Interviewer: How can a small helical protein grip a site where exposed aromatic rings lie among charged side chains? The target is adenosylcobinamide kinase from Bacillaceae, and the binder is a 63-residue minibinder.

Target: MHFILGGAFNGKHEWVKKEYDHLTWYSAYKKDSLPEKLPGDKVIAIEGIERWIREYILENEQIDAVCERFQKRIDTWMEWEQETNGTVVVIGTEVGKGIVPMNEQDRSFRDACGYIYQYLTEKAAIVDQIWYGIPQRLKEELT

Starting binder: QTFEEEFEEYMKAHKEIEKLAKKAAKEGNKELMEELKDLDQEAFSRIYPYYMKGEFDEFLENN

Computed backbone of the complex, before any changes:
Amino acid sequence: MHFILGGAFNGKHEWVKKEYDHLTWYSAYKKDSLPEKLPGDKVIAIEGIERWIREYILENEQIDAVCERFQKRIDTWMEWEQETNGTVVVIGTEVGKGIVPMNEQDRSFRDACGYIYQYLTEKAAIVDQIWYGIPQRLKEELT
Amino acid sequence: QTFEEEFEEYMKAHKEIEKLAKKAAKEGNKELMEELKDLDQEAFSRIYPYYMKGEFDEFLENN
């Protein structure tokens, strides 16, 4: 699994597109559903994970339930990688650092992103942070 | 101010910070890079309410 994070408007999509020859894209920004069953393609990109997190928080799901939902889904994507020898690329926008939450839902969203991004960082073999189109390798597991 | 006006102000600040961040990266100045990221996030706070509403999701998809 390859986890990409970075600020809004920092070229994460274009960077991932250049790193992989052929990608099947799922995007929360295009109102795709959070993918459950992945197709038999070689590389799957899952973009805008923070937007699906936001949708569940705004529907008044408790933060623990939201985190468990995403952790289980991430585990399913990792199982798919092992079964197919494919690659899942997860892309999340870093939001909320230095921003004071205006209400309880904003706080829950920030906290849920924090927990889920930490889980992705622990489970992903490769983690890159993209700011200004500049990659910084935060994690790389050698196989 | 309107969403469009606040978004334009953020993007202007973001582009200026990008210039400085590229210099900091070339020089290996990690401390300045983190300061510039913090300044970018502070500027983003003005458009954060519009971001939470999804008013510019198409722009995020391509960036």

Designer: The binder's first and third helices surround target Phe9, while its second runs from target Trp131 and Tyr132 past Val95 to Arg54. Every structure here, and every gain, loss or tie, is a computational estimate rather than a measurement.

Interviewer: Taking each candidate against the running best, is Tyr10→Trp/Glu61→Val worth pursuing?

Designer: Not for binding, which is predicted to be unchanged. Trp10 touches target Ala8 as well as Phe9. Val61 gives up the salt bridge to target Lys30 but rests against that lysine and Tyr29.

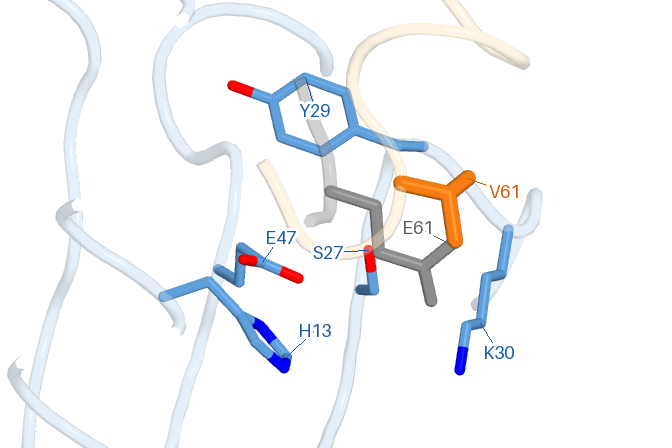
Glu61→Val near target Tyr29 and Lys30, with the old side chain gray, the new one orange and target residues blue. Throughout, dashed lines are the polar contacts of just the one model drawn; the discussion ignores those that don't recur across predictions.

Interviewer: Does Tyr10→Phe/Gln41→Asn reduce affinity?

Designer: No, predicted affinity seems steady. Phe10 still meets target Phe9. The shorter Asn41 only grazes target Trp131, and binder Asp40 loses its hydrogen bond to target Tyr132, at no evident net cost.

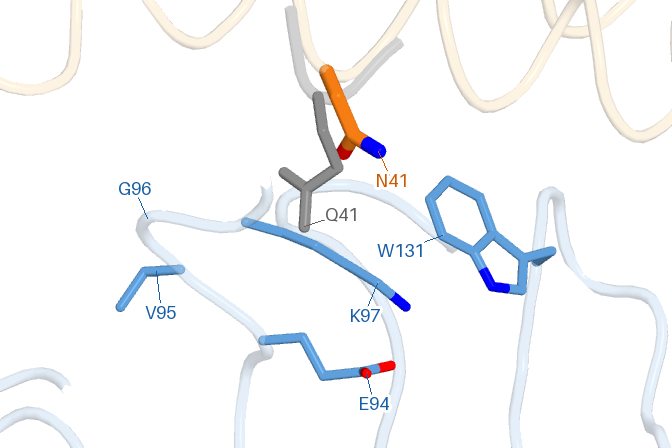
Gln41→Asn beside target Lys97 and Trp131.

Interviewer: Describe the change in predicted affinity from Tyr10→Phe alone.

Designer: It holds steady. Either ring lies against target Phe9, which suggests the hydroxyl is dispensable.

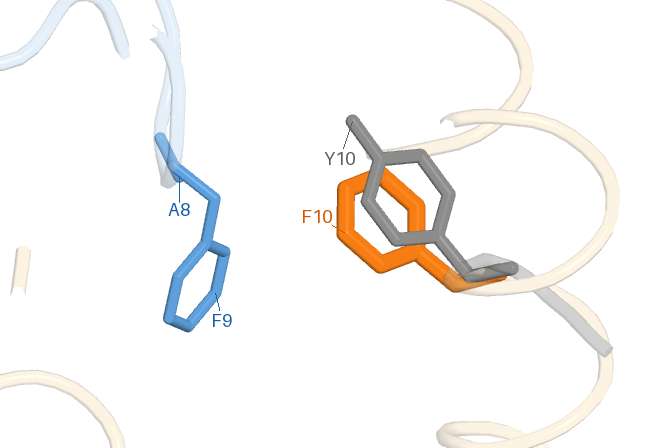
Tyr10→Phe beside target Ala8 and Phe9.

Interviewer: In what direction, if any, would Asp57→Trp move binding?

Designer: Predicted binding stays put. Trp57 loses the salt bridge to target Arg51 but keeps contact with Tyr29, where its broad ring may compensate.

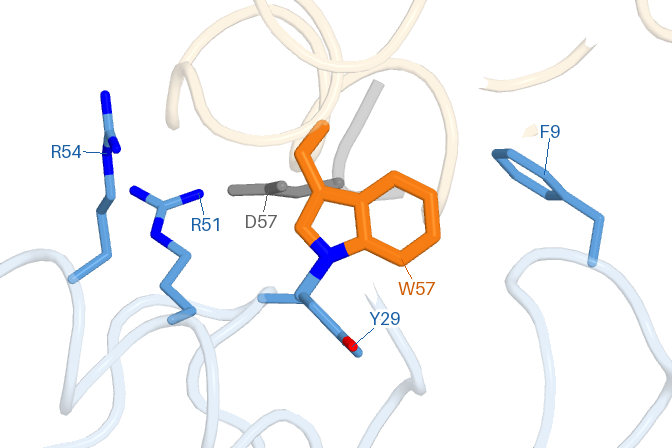
Asp57→Trp among target Tyr29, Arg51 and Arg54.

Interviewer: Is Lys37→Val/Tyr51→Phe likely to hurt the interaction?

Designer: No, it is predicted to help, and both swaps enter the running best. Val37 touches target Trp131, as lysine does. Phe51 gives up a hydrogen bond to target Glu50 and nestles among Glu50, Arg54, Val95 and Phe109. This partly greasy pocket may prefer a ring without a hydroxyl, though neither swap can be credited alone.

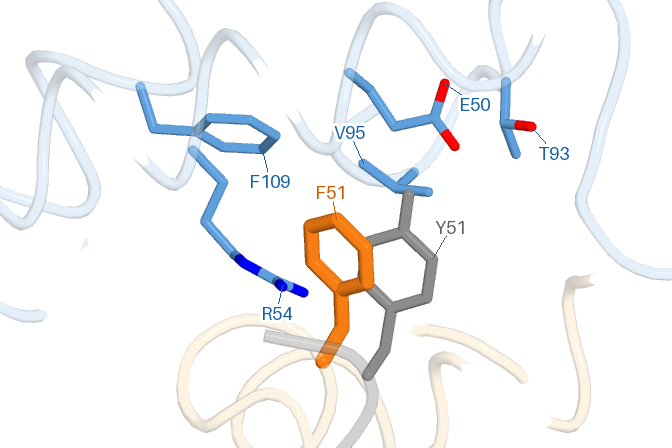
Tyr51→Phe among target Glu50, Arg54, Val95 and Phe109.

Interviewer: Does the binder bind better with Glu18→Arg/Phe44→Trp?

Designer: No, about the same in the model. Arg18 keeps the contact with target Tyr132. Trp44 adds a hydrogen bond to the backbone of target Val95, but neighbouring binder residues lose contacts with target Trp131 and Ile99, perhaps offsetting it.

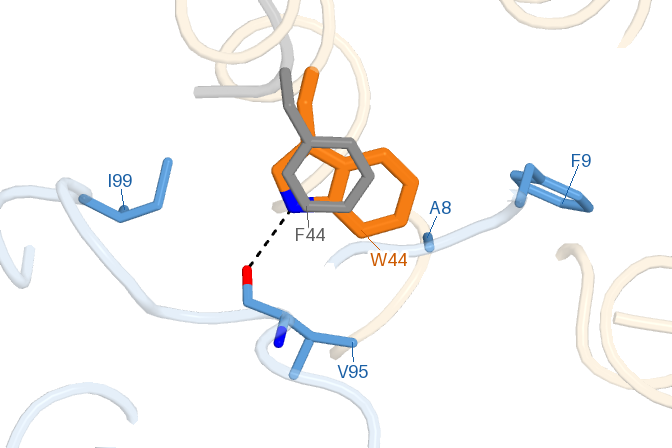
Phe44→Trp near target Ala8, Val95 and Ile99.

Interviewer: Is the Phe51→Trp/Glu61→Trp candidate worth pursuing?

Designer: Not for binding; the prediction is unchanged. Trp51 keeps phenylalanine's partners, so the pocket seems to accept a larger ring. Trp61 leaves target Tyr29 and Lys30 and merely brushes Phe9.

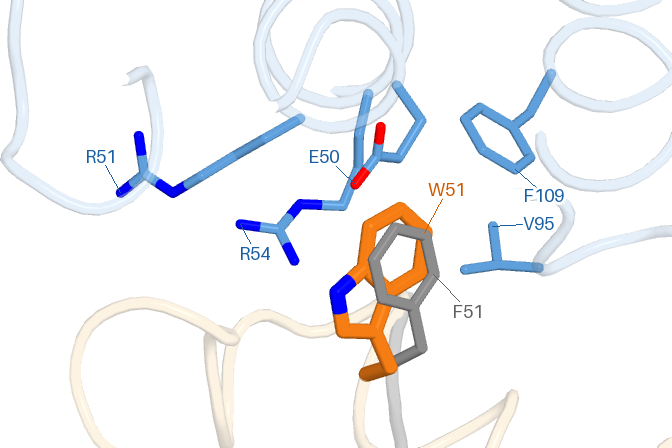
Phe51→Trp among target Glu50, Arg54, Val95 and Phe109.

Interviewer: Does Gln41→Asn/Asp57→His reduce affinity?

Designer: Yes, modelled affinity decreases. In the running best, Asp57 now forms salt bridges with target Arg51 and Arg54, and histidine replaces these with packing and a hydrogen bond to Arg51. Asn41 also loses target Trp131, so either swap could contribute.

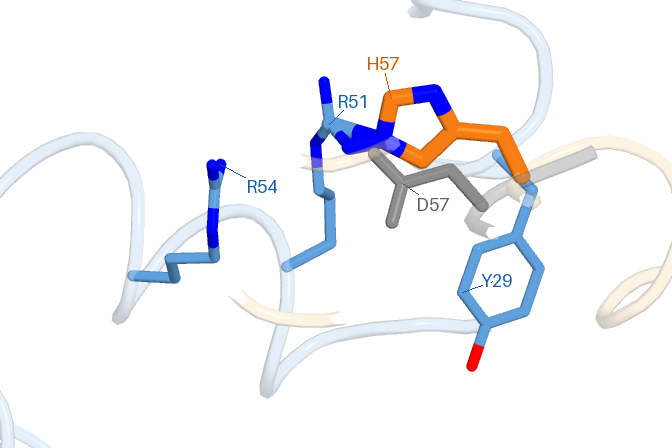
Asp57→His beside target Tyr29, Arg51 and Arg54.

Interviewer: Describe what Glu18→Trp/Asp57→Trp does to predicted affinity.

Designer: It falls. Trp18 gains a hydrogen bond to the backbone of target Tyr132, while Trp57 touches the target arginines without pairing their charges. Asp57→Trp alone is neutral in the starting binder, so either aspartate matters more once it also reaches target Arg54, or Trp18 carries a cost.

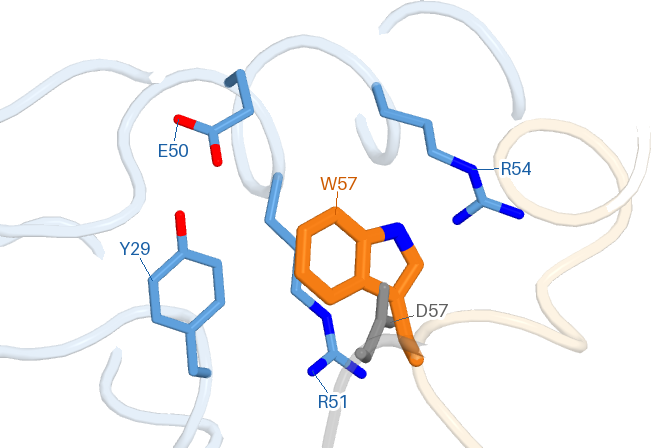
Asp57→Trp near target Tyr29, Glu50, Arg51 and Arg54.

Interviewer: Which way, if any, would Phe51→Glu/Phe56→Met move binding?

Designer: Downward, by prediction. Glu51 forms salt bridges with target Arg51 and Arg54 but abandons Val95 and Phe109, and binder Phe44 and Tyr48 also lose target Val95. Met56 still touches target Phe9. The new charge pairs probably cannot replace the lost nonpolar packing.

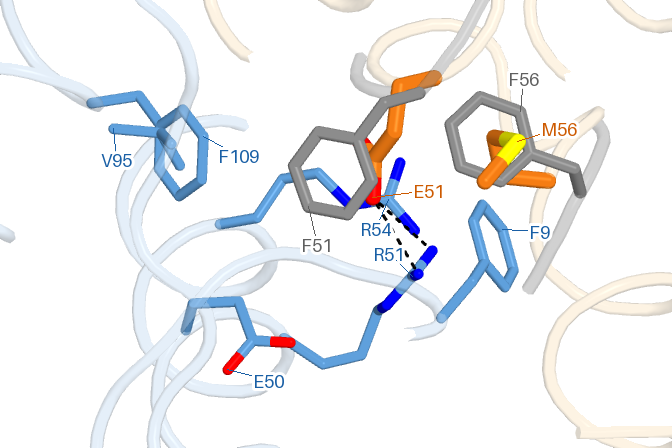
Phe51→Glu/Phe56→Met with target Phe9, Arg51, Arg54, Val95 and Phe109.

Interviewer: Is Phe7→Leu likely to hurt the interaction?

Designer: No, it is expected to stay the same. Leucine still reaches target Phe9, so an aromatic ring seems unnecessary here.

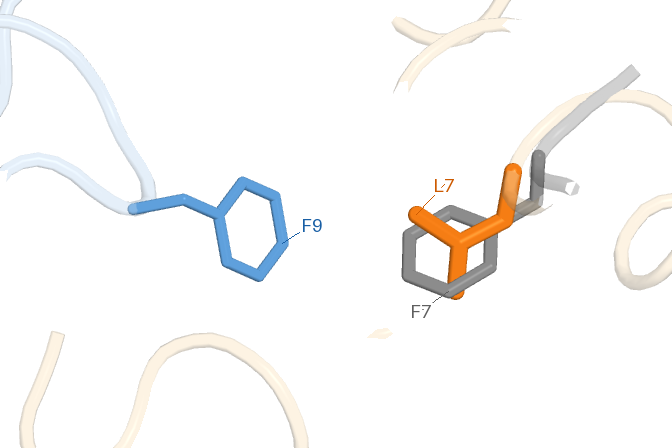
Phe7→Leu beside target Phe9.

Interviewer: Does the binder bind better with Phe7→Ile/Asp57→Tyr?

Designer: No, predicted binding is far worse. Isoleucine, which branches closer to the backbone than leucine, scarcely reaches target Phe9. Tyr57 lies against target Tyr29 and Arg51, but the salt bridges are gone. Weakening both patches together may explain the large drop.

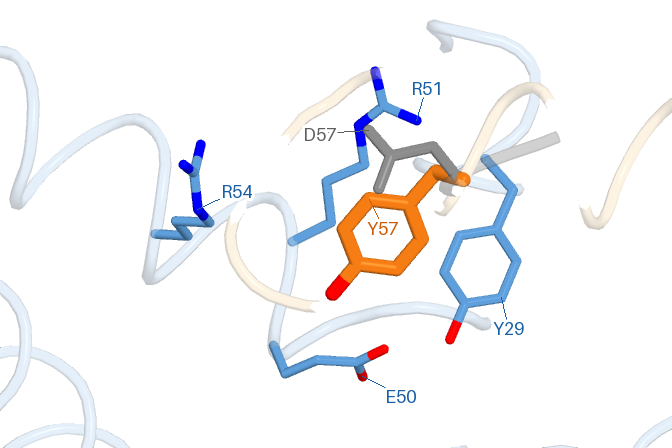
Asp57→Tyr among target Tyr29, Arg51 and Arg54.

Interviewer: Is Ala25→His/Asn63→Ser worth pursuing?

Designer: Yes, it is predicted to bind better, and both swaps join the running best. His25 rests on target Ile134, which alanine hardly reaches. Ser63 keeps target Phe9 and regains backbone hydrogen bonds to Gly11 and Lys12 seen in the starting complex. Either swap could supply the gain.

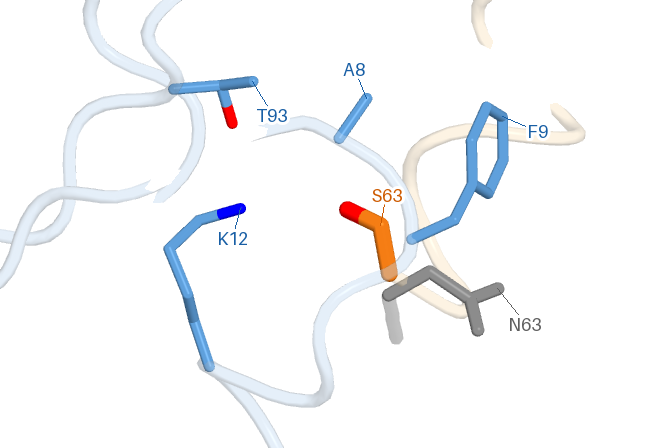
Asn63→Ser near target Ala8, Phe9 and Lys12.

Interviewer: Does Phe59→Tyr reduce affinity?

Designer: No, computed affinity seems steady. The ring stays against target Phe9, and the hydroxyl finds no new target partner.

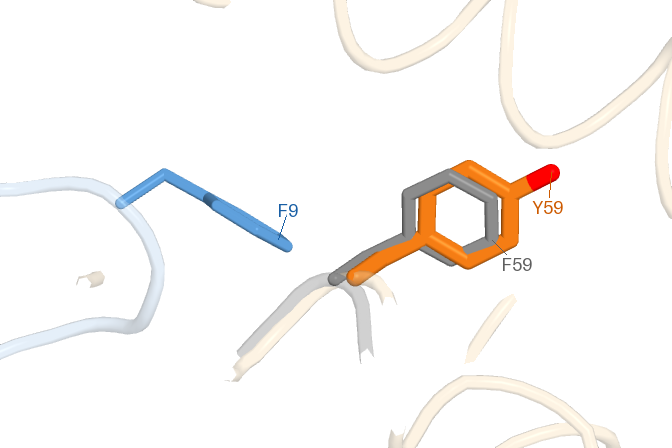
Phe59→Tyr beside target Phe9.

Interviewer: Describe the change in predicted affinity from Ala21→Gly/Glu61→Ile.

Designer: It holds level. Gly21 loosens the contact with target Tyr132. Ile61 trades the salt bridge with target Lys30 for packing against Tyr29, again suggesting that this bridge is expendable.

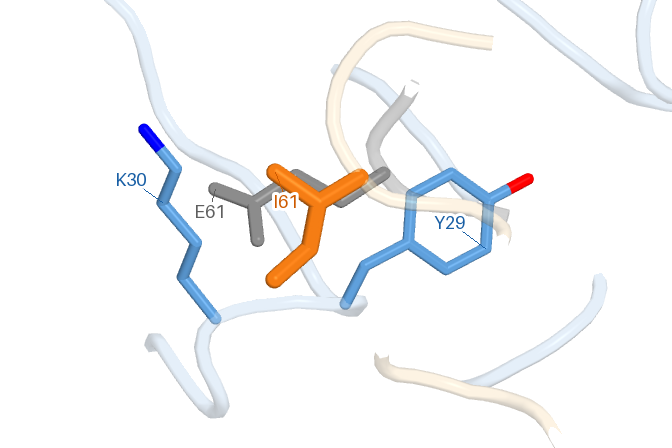
Glu61→Ile beside target Tyr29 and Lys30.

Interviewer: In what direction, if any, would Glu18→Ala/Glu61→Pro move binding?

Designer: Neither way, in the prediction. Even alanine at binder position 18 touches target Tyr132, while Pro61 leaves target Lys30 for Tyr29. Neither glutamate appears essential.

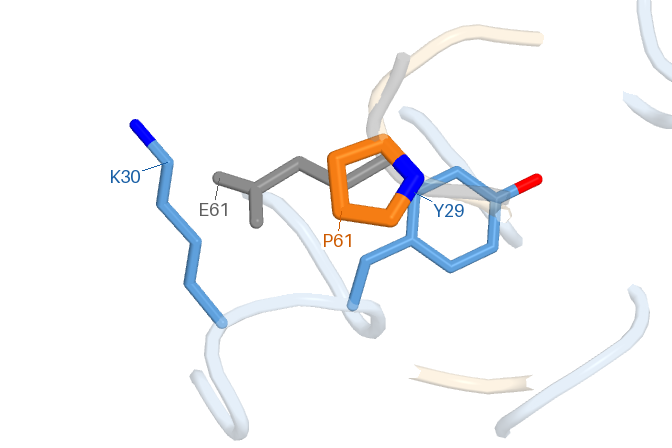
Glu61→Pro beside target Tyr29 and Lys30.

Interviewer: Is Phe56→Leu likely to hurt the interaction?

Designer: No, it is predicted to help, and this candidate becomes the running best. Phe56 only skims target Phe9, and leucine has no consistent target contact. Binder Asp57 gains a contact with target Tyr29, but the contacts do not really explain the improvement.

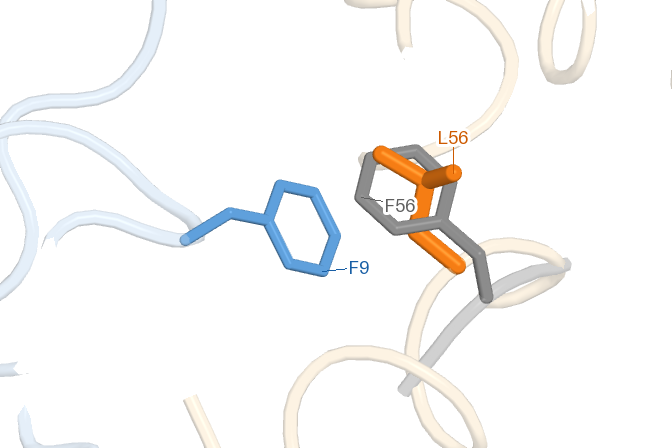
Phe56→Leu with target Phe9.

Interviewer: Does the binder bind better with Met52→Leu/Glu61→Ala?

Designer: No, modelled binding is about the same. Leu52 preserves methionine's packing against target Arg54 and Phe109, as a similarly sized nonpolar residue might. Ala61 loses target Tyr29 but still touches Lys30.

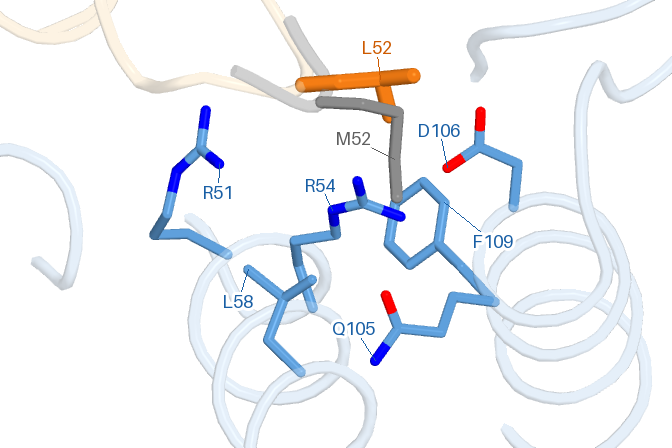
Met52→Leu near target Arg51, Arg54 and Phe109.

Interviewer: Which design is best overall?

Designer: The one carrying Ala25→His/Lys37→Val/Tyr51→Phe/Phe56→Leu/Asn63→Ser. It is predicted to bind far better than the start, and its interface is modelled with confidence.

Final binder: QTFEEEFEEYMKAHKEIEKLAKKAHKEGNKELMEELVDLDQEAFSRIYPYFMKGELDEFLENS

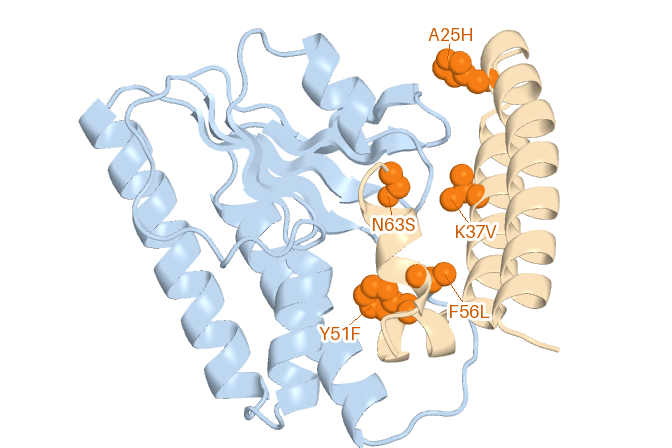
The final complex, with the target pale blue, the binder pale orange and side chains that differ from the start as orange spheres.

Interviewer: What does this target want from a binder?

Designer: The predictions favor nonpolar cover for target Phe9 from binder positions 7, 10, 11, 59 and 60, with leucine tolerated at 7 and alternative rings at 10 and 59. Binder His14 and Asp40 hydrogen-bond to the target's Phe9 backbone and Tyr132 respectively, though no swap tests them.

Around target Val95 and Phe109, they favor aromatic residues at binder positions 44, 48 and 51, with phenylalanine or tryptophan at 51, and methionine or leucine at 52. Aspartate at binder position 57 suits target Arg51 and Arg54. Binder Leu56 helps on its own, whereas His25, Val37, Phe51 and Ser63 show gains only in pairs. Binder positions 18 and 61 accept varied chemistry.

The predictions disfavor candidates that put a charge in place of the binder's ring at 51, or that remove Asp57 once it pairs with both target arginines, although both warnings rest on combined swaps.